# Designing a minibinder against a DUF1850 protein

The target is the DUF1850 domain-containing protein of Marinospirillum alkaliphilum.

Target sequence: MRLPSKRLRYGSAAAGLLLTAILHWPVKGTALILEEGQCFFNPGHFTLHWLHSVEHEVWQEDYQRKDSGFLLTTTRFRTFGAGVPHDGDLELDAQGYINRSVHIHLPEINRTVSRLTETTLLVGEQPWPLFRWTGDYTNLQLHPARQVLWRHLFIKDYCHEQLGNNASR

Starting binder sequence: GISYDELIKLLLETGKDLVKKFNIDEKLYESFKKDLEKVKGSGDKEKILDVFIEFANQVSQLNGDGKEVMEVVKKVVDKFEKQ

This is the structural model for those sequences.
């Protein structure tokens, strides 16, 4: 005899409670605050990329998220004409960039965006061209954050909306 | 709005204030001054503002008070954009 019994109801109730608990599990990530809106991304490594305002050469900063902030681990720039820094460990890569190893801890990242420097965030391999998404001379902020799993999976923030718009071009 | 020469003066004074307030390495301030001299003759307010903004972003990177640094930058930008 099959009963749609207390045992089946209890199993369904237990599964429902488990799913609810899973969906409220906090995902660790990074919040990006722009004037246009807030964004969230999960990768713990990211690169800040811009053009130097005078030399027009690419400059990069590699960051690793920590519980209390970020660790700046590497800066990259081209050597030619700039002189050689005396601090940090220097390594020339195959593309001619100097990689400078550093250990700078920041509780958060605060920067001003400018279209002439083409400020871009690299999240994984995906460019987020922030200079196109926010106004000139506006401030951005990055800080460690948590987002419940259901929001992470199902809610598009401003940045992910902008990524979708760029993909259609 | 702010004249070109007034903006240059504001940027140099504000840069000096940032160096004092946040105990910034002289090499970084000297680099800012060099970059400013390279674009100073252009007559382009956006170019000289961008040199300052890049300097201020580096200052923000070097200390835990980056939010305060950006408040200083916003005041400069407000004076630039008041036209």
């Amino acid at each position: 005899m099959r009963l749609p019994s207390k045992r089946l109801r209890y199993g369904s109730a237990a599964a429902g409670l488990l799913l609810t608990a899973i969906l409220h599990w906090p995902v660790k990530g990074t919040a990006l605050i722009l004037e246009e809106g807030q964004c969230f991304f999960n990768p713990g490594h990211f690169t800040l990329h811009w053009l130097h305002s005078v030399e027009h050469e690419v400059w990069q900063e590699d960051y690793q998220r920590k519980d209390s902030g970020f660790l700046l681990t590497t800066t990259r720039f081209r050597t030619f004409g700039a002189g050689v820094p005396h601090d940090g460990d220097l390594e020339l890569d195959a593309q001619g960039y100097i990689n400078r190893s550093v250990h700078i801890h920041l509780p958060e990242i605060n920067r001003t965006v400018s279209r002439l420097t083409e400020t871009t965030l690299l999240v994984g391999e995906q460019p987020w061209p922030l200079f196109r998404w926010t106004g000139d001379y506006t401030n951005l902020q990055l800080h460690p954050a948590r987002q419940v799993l259901w929001r992470h999976l199902f809610i598009k923030d401003y940045c992910h909306e902008q990524l979708g718009n760029n993909a259609s071009r | 709005g702010i004249s070109y020469d007034e903006l240059i003066k504001l940027l140099l004074e504000t840069g000096k204030d940032l160096v004092k307030k946040f105990n910034i390495d002289e090499k970084l301030y000297e680099s800012f001054k060099k970059d400013l001299e390279k674009v100073k003759g252009s007559g382009d307010k956006e170019k000289i503002l961008d040199v300052f903004i890049e300097f201020a972003n580096q200052v923000s990177q070097l200390n835990g008070d980056g939010k305060e640094v950006m408040e200083v930058v916003k005041k400069v930008v407000d004076k630039f954009e008041k036209q």

All structures and binding effects described here are computed, not measured.

## Trial 1: I53V, E54D, N57P

Binder Ile53 rests on target Thr112 and Tyr137, Glu54 hydrogen-bonds to target Trp50 and Ser53, and Asn57 to the target's Thr112 backbone. True or false: these substitutions would boost predicted affinity.

False; it falls sharply, and no reliable complex emerges. Proline may distort helix 3, though its effect is not isolated. The parent sequence, meaning the best design so far, changes only when a trial improves on it.

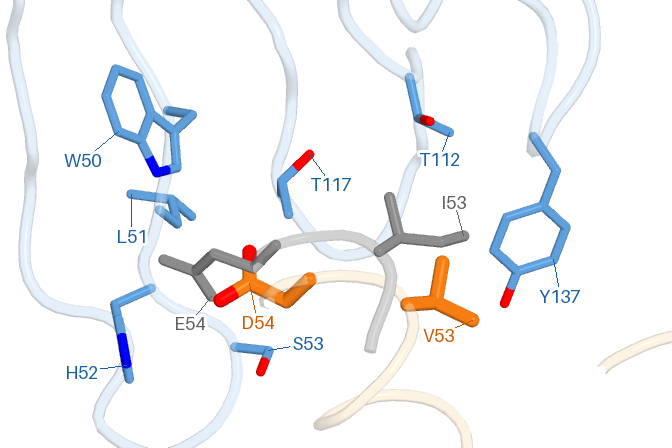
E54D and I53V near target Trp50, Ser53 and Tyr137, with old side chains gray, new ones orange and target residues blue. In every panel, a dashed line is a polar contact in that particular model; some don't hold up in repeat predictions, and the text doesn't count them.

## Trial 2: V51T, E54S, Q61K

Binder Val51 grazes target Ser53, Glu54 bonds to it, and Gln61 touches target Leu72. Is this variant predicted to bind less or more avidly than the parent sequence?

Less avidly. Lys61 forms a salt bridge with target Glu61, but Ser54 keeps none of glutamate's hydrogen bonds, which probably outweighs that gain.

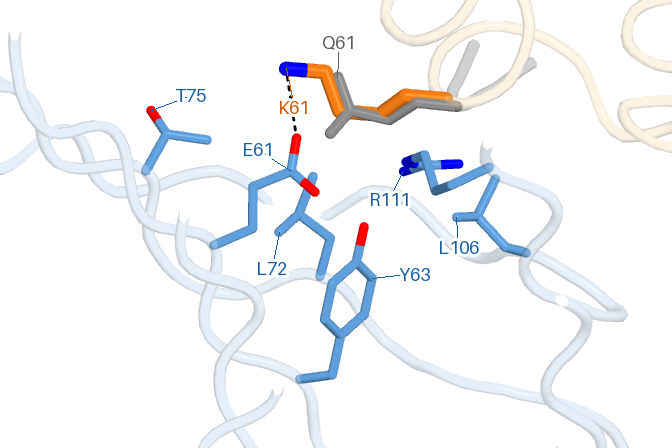
Q61K beside target Glu61 and Leu72.

## Trial 3: E46H, E54L, N57T

Binder Glu46 pairs with target Arg115, while Glu54 and Asn57 bond to the target backbone. Predicted gain, loss or no change from replacing them?

A large loss. His46 reaches target Tyr137, and Leu54 and Thr57 meet target Trp50. Both backbone bonds vanish, as does binder Ser60's to target Asn110, suggesting that the new packing cannot replace them.

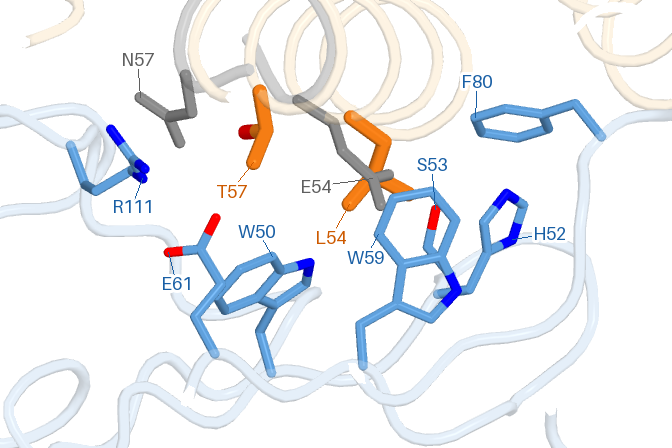
E54L and N57T near target Trp50, His52 and Arg111.

## Trial 4: D35E, L49N, E54D

Binder Asp35, Leu49 and Glu54 lie against target Val54, Tyr137 and His52, respectively. After these substitutions, is modelled binding more or less avid?

Far less avid, it seems, with no dependable pose to inspect. Polar Asn49 may suit the target's tyrosine ring poorly, but no substitution can be blamed alone.

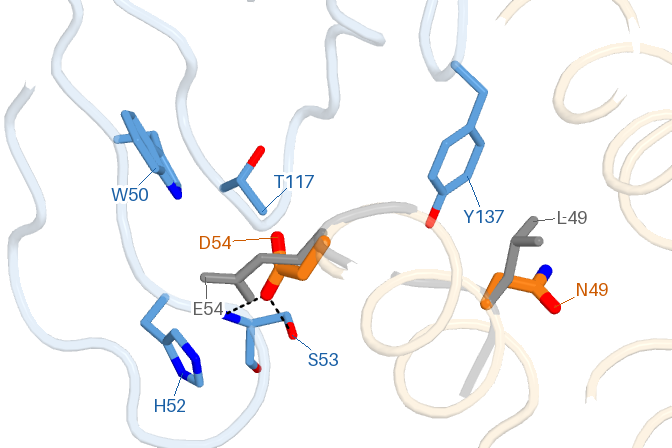
E54D and L49N near target Trp50, Ser53 and Tyr137.

## Trial 5: E54L, N63G, K67R

Binder Glu54 bonds to target Trp50 and Ser53, loop residue Asn63 has no lasting contact, and Lys67 brushes target Glu108. In what direction, if any, would predicted binding move?

Downward. Arg67 gains a salt bridge to target Glu108, and Leu54 still touches the target's aromatic rings. Leucine's side chain cannot hydrogen-bond, however, which is a likely cost.

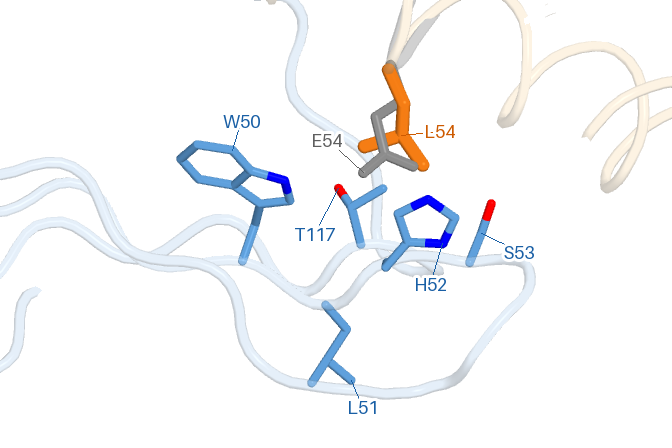
E54L beside target Trp50, His52 and Thr117.

## Trial 6: E54Q, M70L, V73A

Binder Glu54 holds target Trp50 and Ser53, while Met70 and Val73, in helix 4, cover target Thr112. What happens to predicted binding with these substitutions?

It deteriorates. Gln54 keeps the bonds to target Ser53, but neither Leu70 nor Ala73 covers Thr112, so lost packing on that strand may be responsible.

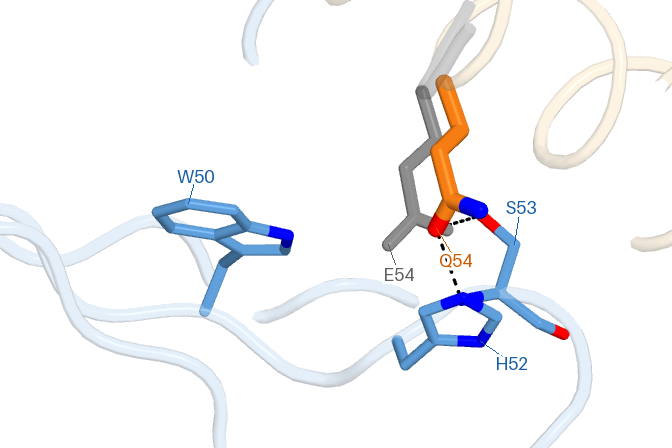
E54Q beside target Trp50, His52 and Ser53.

## Trial 7: K38Y, E54W, V73T

Binder Lys38 pairs with target Glu55, Glu54 bonds to target Ser53, and Val73 meets target Thr112. True or false: these substitutions would raise computed affinity.

False; it goes down. Trp54 spreads over target Trp50, His52 and Trp59, but that bulk apparently fails to repay the lost hydrogen bonds and salt bridge.

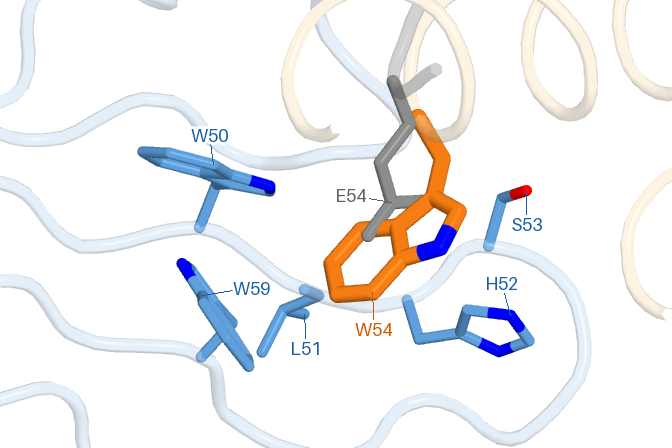
E54W among target Trp50, His52 and Trp59.

## Trial 8: D35N, V59A, L62Y

Binder Asp35, in helix 2, leans on target Val54; Val59 and Leu62 make no persistent target contact. Would you expect this variant to bind less or more avidly than the parent sequence?

More avidly, by prediction, and all three substitutions carry forward. Asn35 still meets target Val54 and the other two remain out of steady contact, so the contacts do not explain the gain.

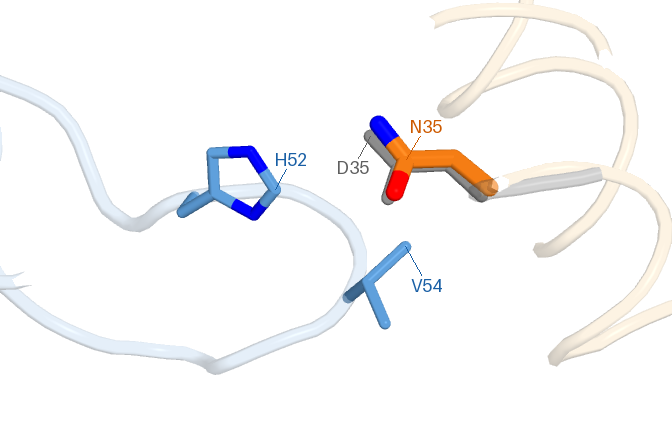
D35N near target His52 and Val54.

## Trial 9: D50N, Q58E, K67A

Binder Asp50 bonds to target Ser114 and rests on Leu116, while binder Gln58 and Lys67 only skim the surface. Gain, loss or no change in modelled binding?

A gain, making this the parent sequence. Asn50 keeps those contacts, adds a hydrogen bond to target Tyr137 and touches Thr117. Binder Glu58 and Ala67 stay peripheral, so the neutral amide is a plausible but unproven contributor.

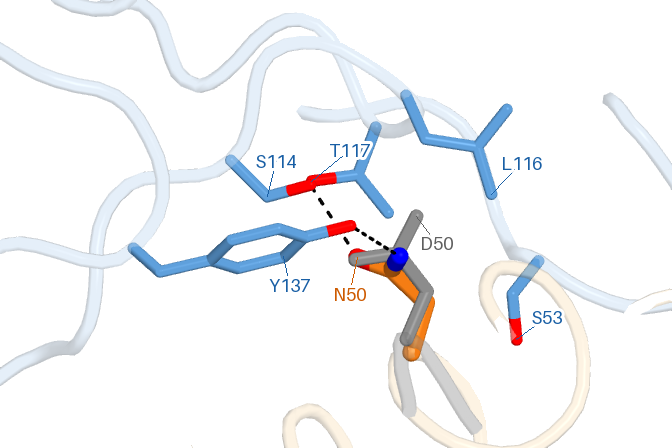
D50N among target Ser114, Leu116, Thr117 and Tyr137.

## Trial 10: V39A, V77K, E81D

Binder Val39 touches target Val54, and Val77 sits on target Tyr137, which Glu81 grazes. After these substitutions, is predicted binding more or less avid?

Less avid, it seems. The shorter Ala39 and Asp81 lose contact, while Lys77 stays on the ring. Reduced packing and a charge at a formerly nonpolar contact could both hurt.

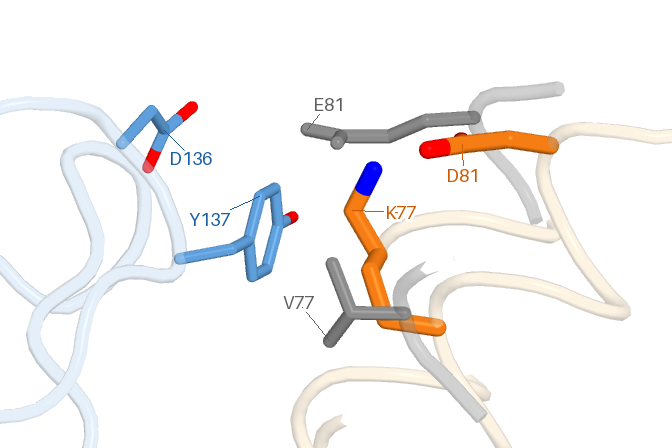
V77K and E81D near target Asp136 and Tyr137.

## Trial 11: E58T, A67K, M70Q

Binder Glu58 and Ala67 scarcely reach the target, whereas Met70 lies across target Asn110, Arg111, Thr112 and Asn139. Which way, if any, would computed binding move?

It stays about level, and the parent sequence is kept. Gln70 hydrogen-bonds to target Thr112, but binder Ser60 loses its bond to the target's Asn110 backbone, perhaps an even trade.

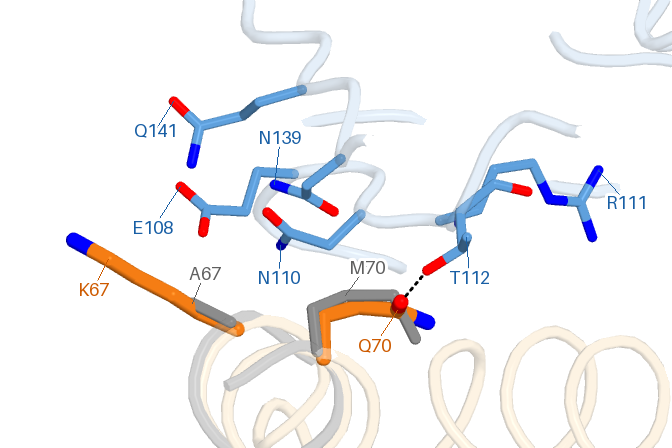
M70Q and A67K near target Glu108, Asn110 and Thr112.

## Trial 12: K38E, S60T, F80K

Binder Lys38 sits by target Val54 and Glu55, Ser60 bonds to target Asn110 and Arg111, and Phe80 brushes target Tyr137. What happens to predicted binding when all three change?

It deteriorates greatly, leaving no trustworthy pose. Glu38 might repel target Glu55, and branched Thr60 might fit poorly against the strand.

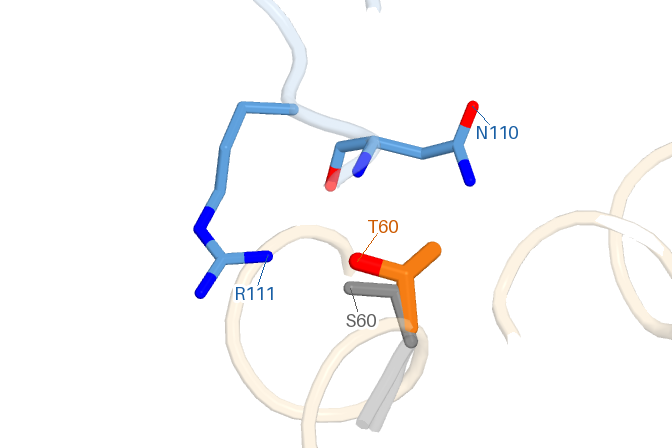
S60T, laid onto the earlier design's pose, beside target Asn110 and Arg111.

## Trial 13: S31T, E54D, Q61K

Binder Ser31 grazes target Gly83, Glu54 hydrogen-bonds to target Ser53, and Gln61 to target Glu61. True or false: these substitutions would boost predicted affinity.

True; it goes up, and all three join the parent sequence. Thr31 settles on target Gly83, Asp54 retains the Ser53 bonds, and Lys61 forms a salt bridge with target Glu61. That bridge may pay off here, unlike in trial 2, because the bonds survive. Asp54 also appears in trials 1 and 4, so those losses probably reflect its companions or the earlier background.

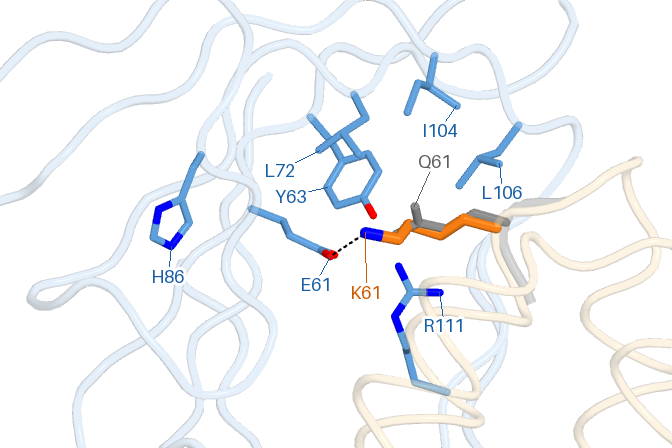
Q61K near target Glu61, Leu106 and Arg111.

## Trial 14: V51F, D54K, E81L

Binder Asp54 bonds to target Ser53, Val51 skims the same loop, and Glu81 lightly touches target Tyr137. Is this variant expected to bind less or more avidly than the parent sequence?

Much less avidly, with no convincing complex predicted. Lysine's side chain cannot accept hydrogen bonds as aspartate's does, and Phe51 may crowd the loop.

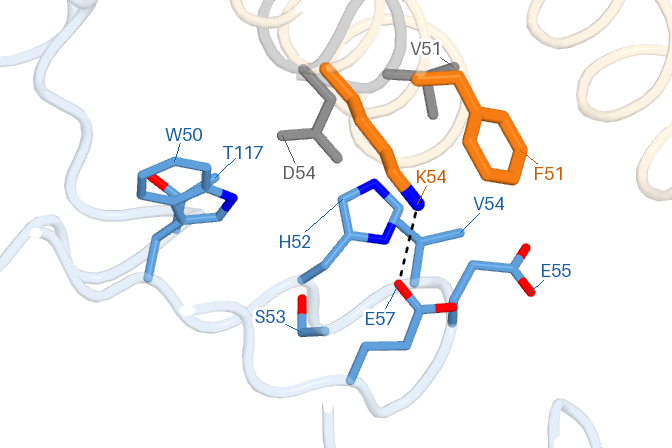
D54K and V51F near target His52, Ser53 and Val54.

## Trial 15: N35T, S60Q, A67K

Binder Asn35 bonds to the target's Ala82 backbone and Ser60 to target Asn110 and Arg111, while Ala67 brushes target Glu108. Predicted gain, loss or no change?

A large loss. Thr35 gives up target Ala82, and Gln60 keeps the Asn110 bond but loses Arg111. These seem likelier causes than Lys67, which appears without a net penalty in trial 11.

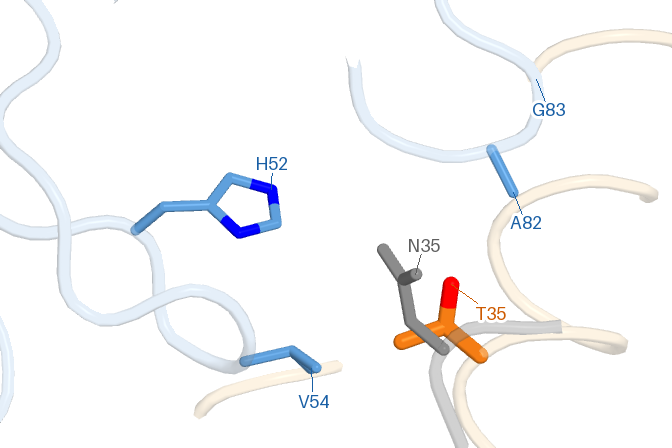
N35T near target Val54 and Ala82.

## Trial 16: I8S, D54E, E58K

Binder Ile8, in helix 1, has no stable target contact, Asp54 holds target Ser53, and Glu58 lies near the like-charged target Glu61. After these substitutions, is modelled binding more or less avid?

Less avid, it seems. The contacts explain little: Glu54 adds a bond to target Trp50 and Lys58 removes the repulsion, although binder Asn50 loses its backbone bond to target Ser53. Ser8 may weaken the binder's own fold.

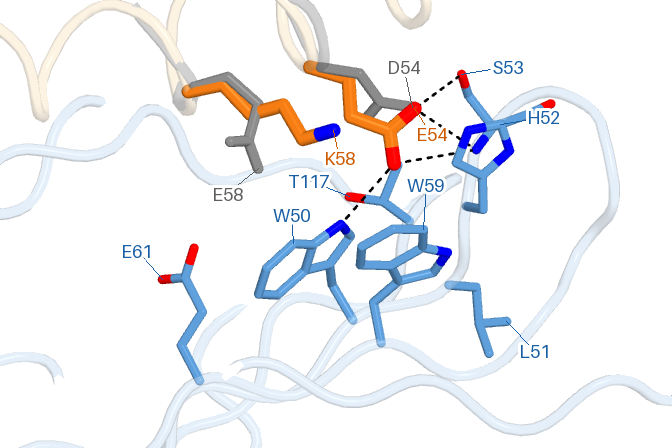
D54E and E58K near target Trp50, Ser53, Trp59 and Glu61.

## Trial 17: E46N, V51N, V73H

Binder Glu46 bonds to target Tyr137, Val51 grazes target Ser53, and Val73 rests on target Thr112. In what direction, if any, would predicted binding move?

Downward. Asn46 keeps the hydrogen bond and Asn51 remains marginal. His73 bonds to target Thr112, but binder Met70 loses contact there, possibly displaced by the larger ring.

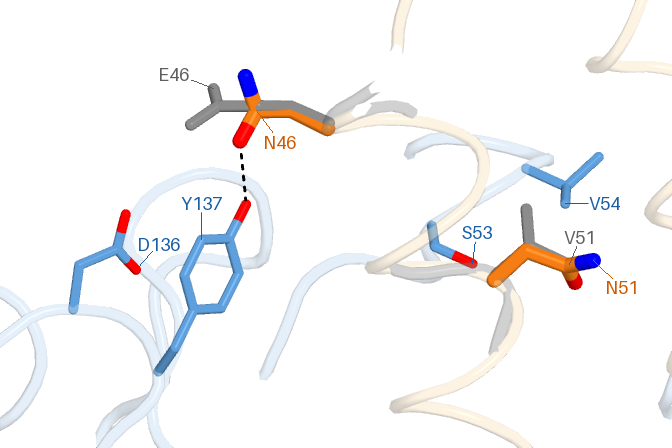
E46N and V51N near target Ser53, Val54 and Tyr137.

## Trial 18: L49N, I53L, E58S

Binder Leu49 and Ile53 press on target Tyr137, and Glu58 sits near target Glu61. What happens to computed binding with these substitutions?

It deteriorates sharply. Asn49 and Leu53 still touch the ring, but binder Glu46 and Asn50 lose bonds to target Tyr137 and Ser53, respectively. Altered packing may shift helix 3, and trial 4 also casts suspicion on L49N.

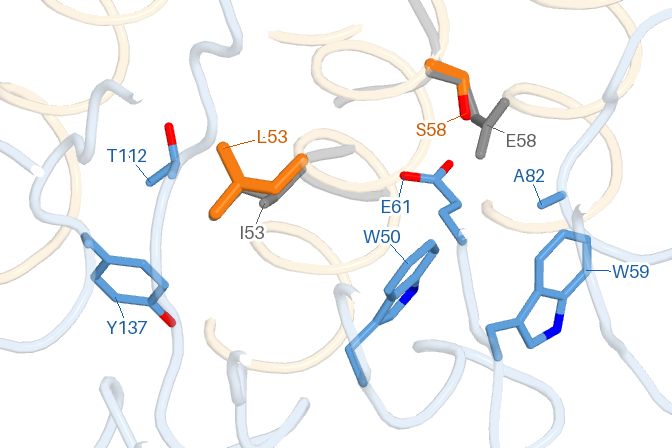
I53L and E58S near target Glu61, Thr112 and Tyr137.

## What this target wants from a binder

The best design comes from trial 13 and is predicted to bind far better than the start. It carries S31T, D35N, D50N, E54D, Q58E, V59A, Q61K, L62Y and K67A.

Final binder sequence: GISYDELIKLLLETGKDLVKKFNIDEKLYETFKKNLEKVKGSGDKEKILNVFIDFANEASKYNGDGAEVMEVVKKVVDKFEKQ

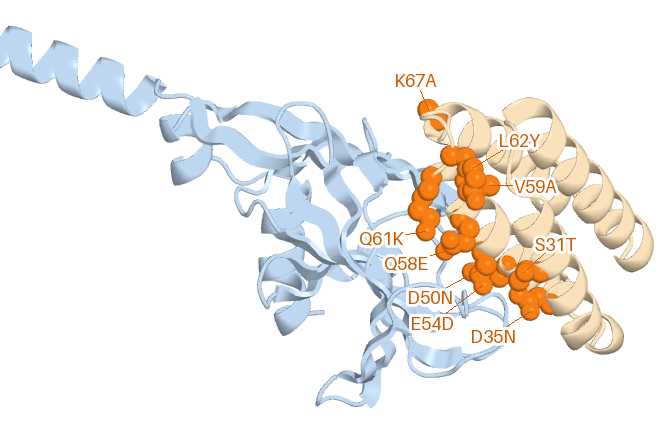
The final complex, with the target pale blue, the binder pale orange and changed side chains as orange spheres.

Substitutions come in threes, so individual preferences are inferences. Along binder helix 3, the predictions favor polar groups: Asp54 for target Ser53, Asn50 for target Ser114 and Tyr137, Asn57 and small Ser60 for the backbone of the target's Asn110–Thr112 strand, and positive Lys61 opposite target Glu61.

They also favor nonpolar binder Leu49, Ile53, Val73 and Val77 around target Tyr137 and Thr112, while binder position 70 appears to accept methionine or glutamine. From helix 2, Thr31, Asn35 and Lys38 meet the target loops bearing Val54, Ala82 and Gly83.

The predictions disfavor variants with proline in helix 3, asparagine at binder position 49, larger residues at 60, or hydrophobic, very short or positive side chains at 54. Extra packing does not appear to compensate for losing hydrogen bonds to the target backbone.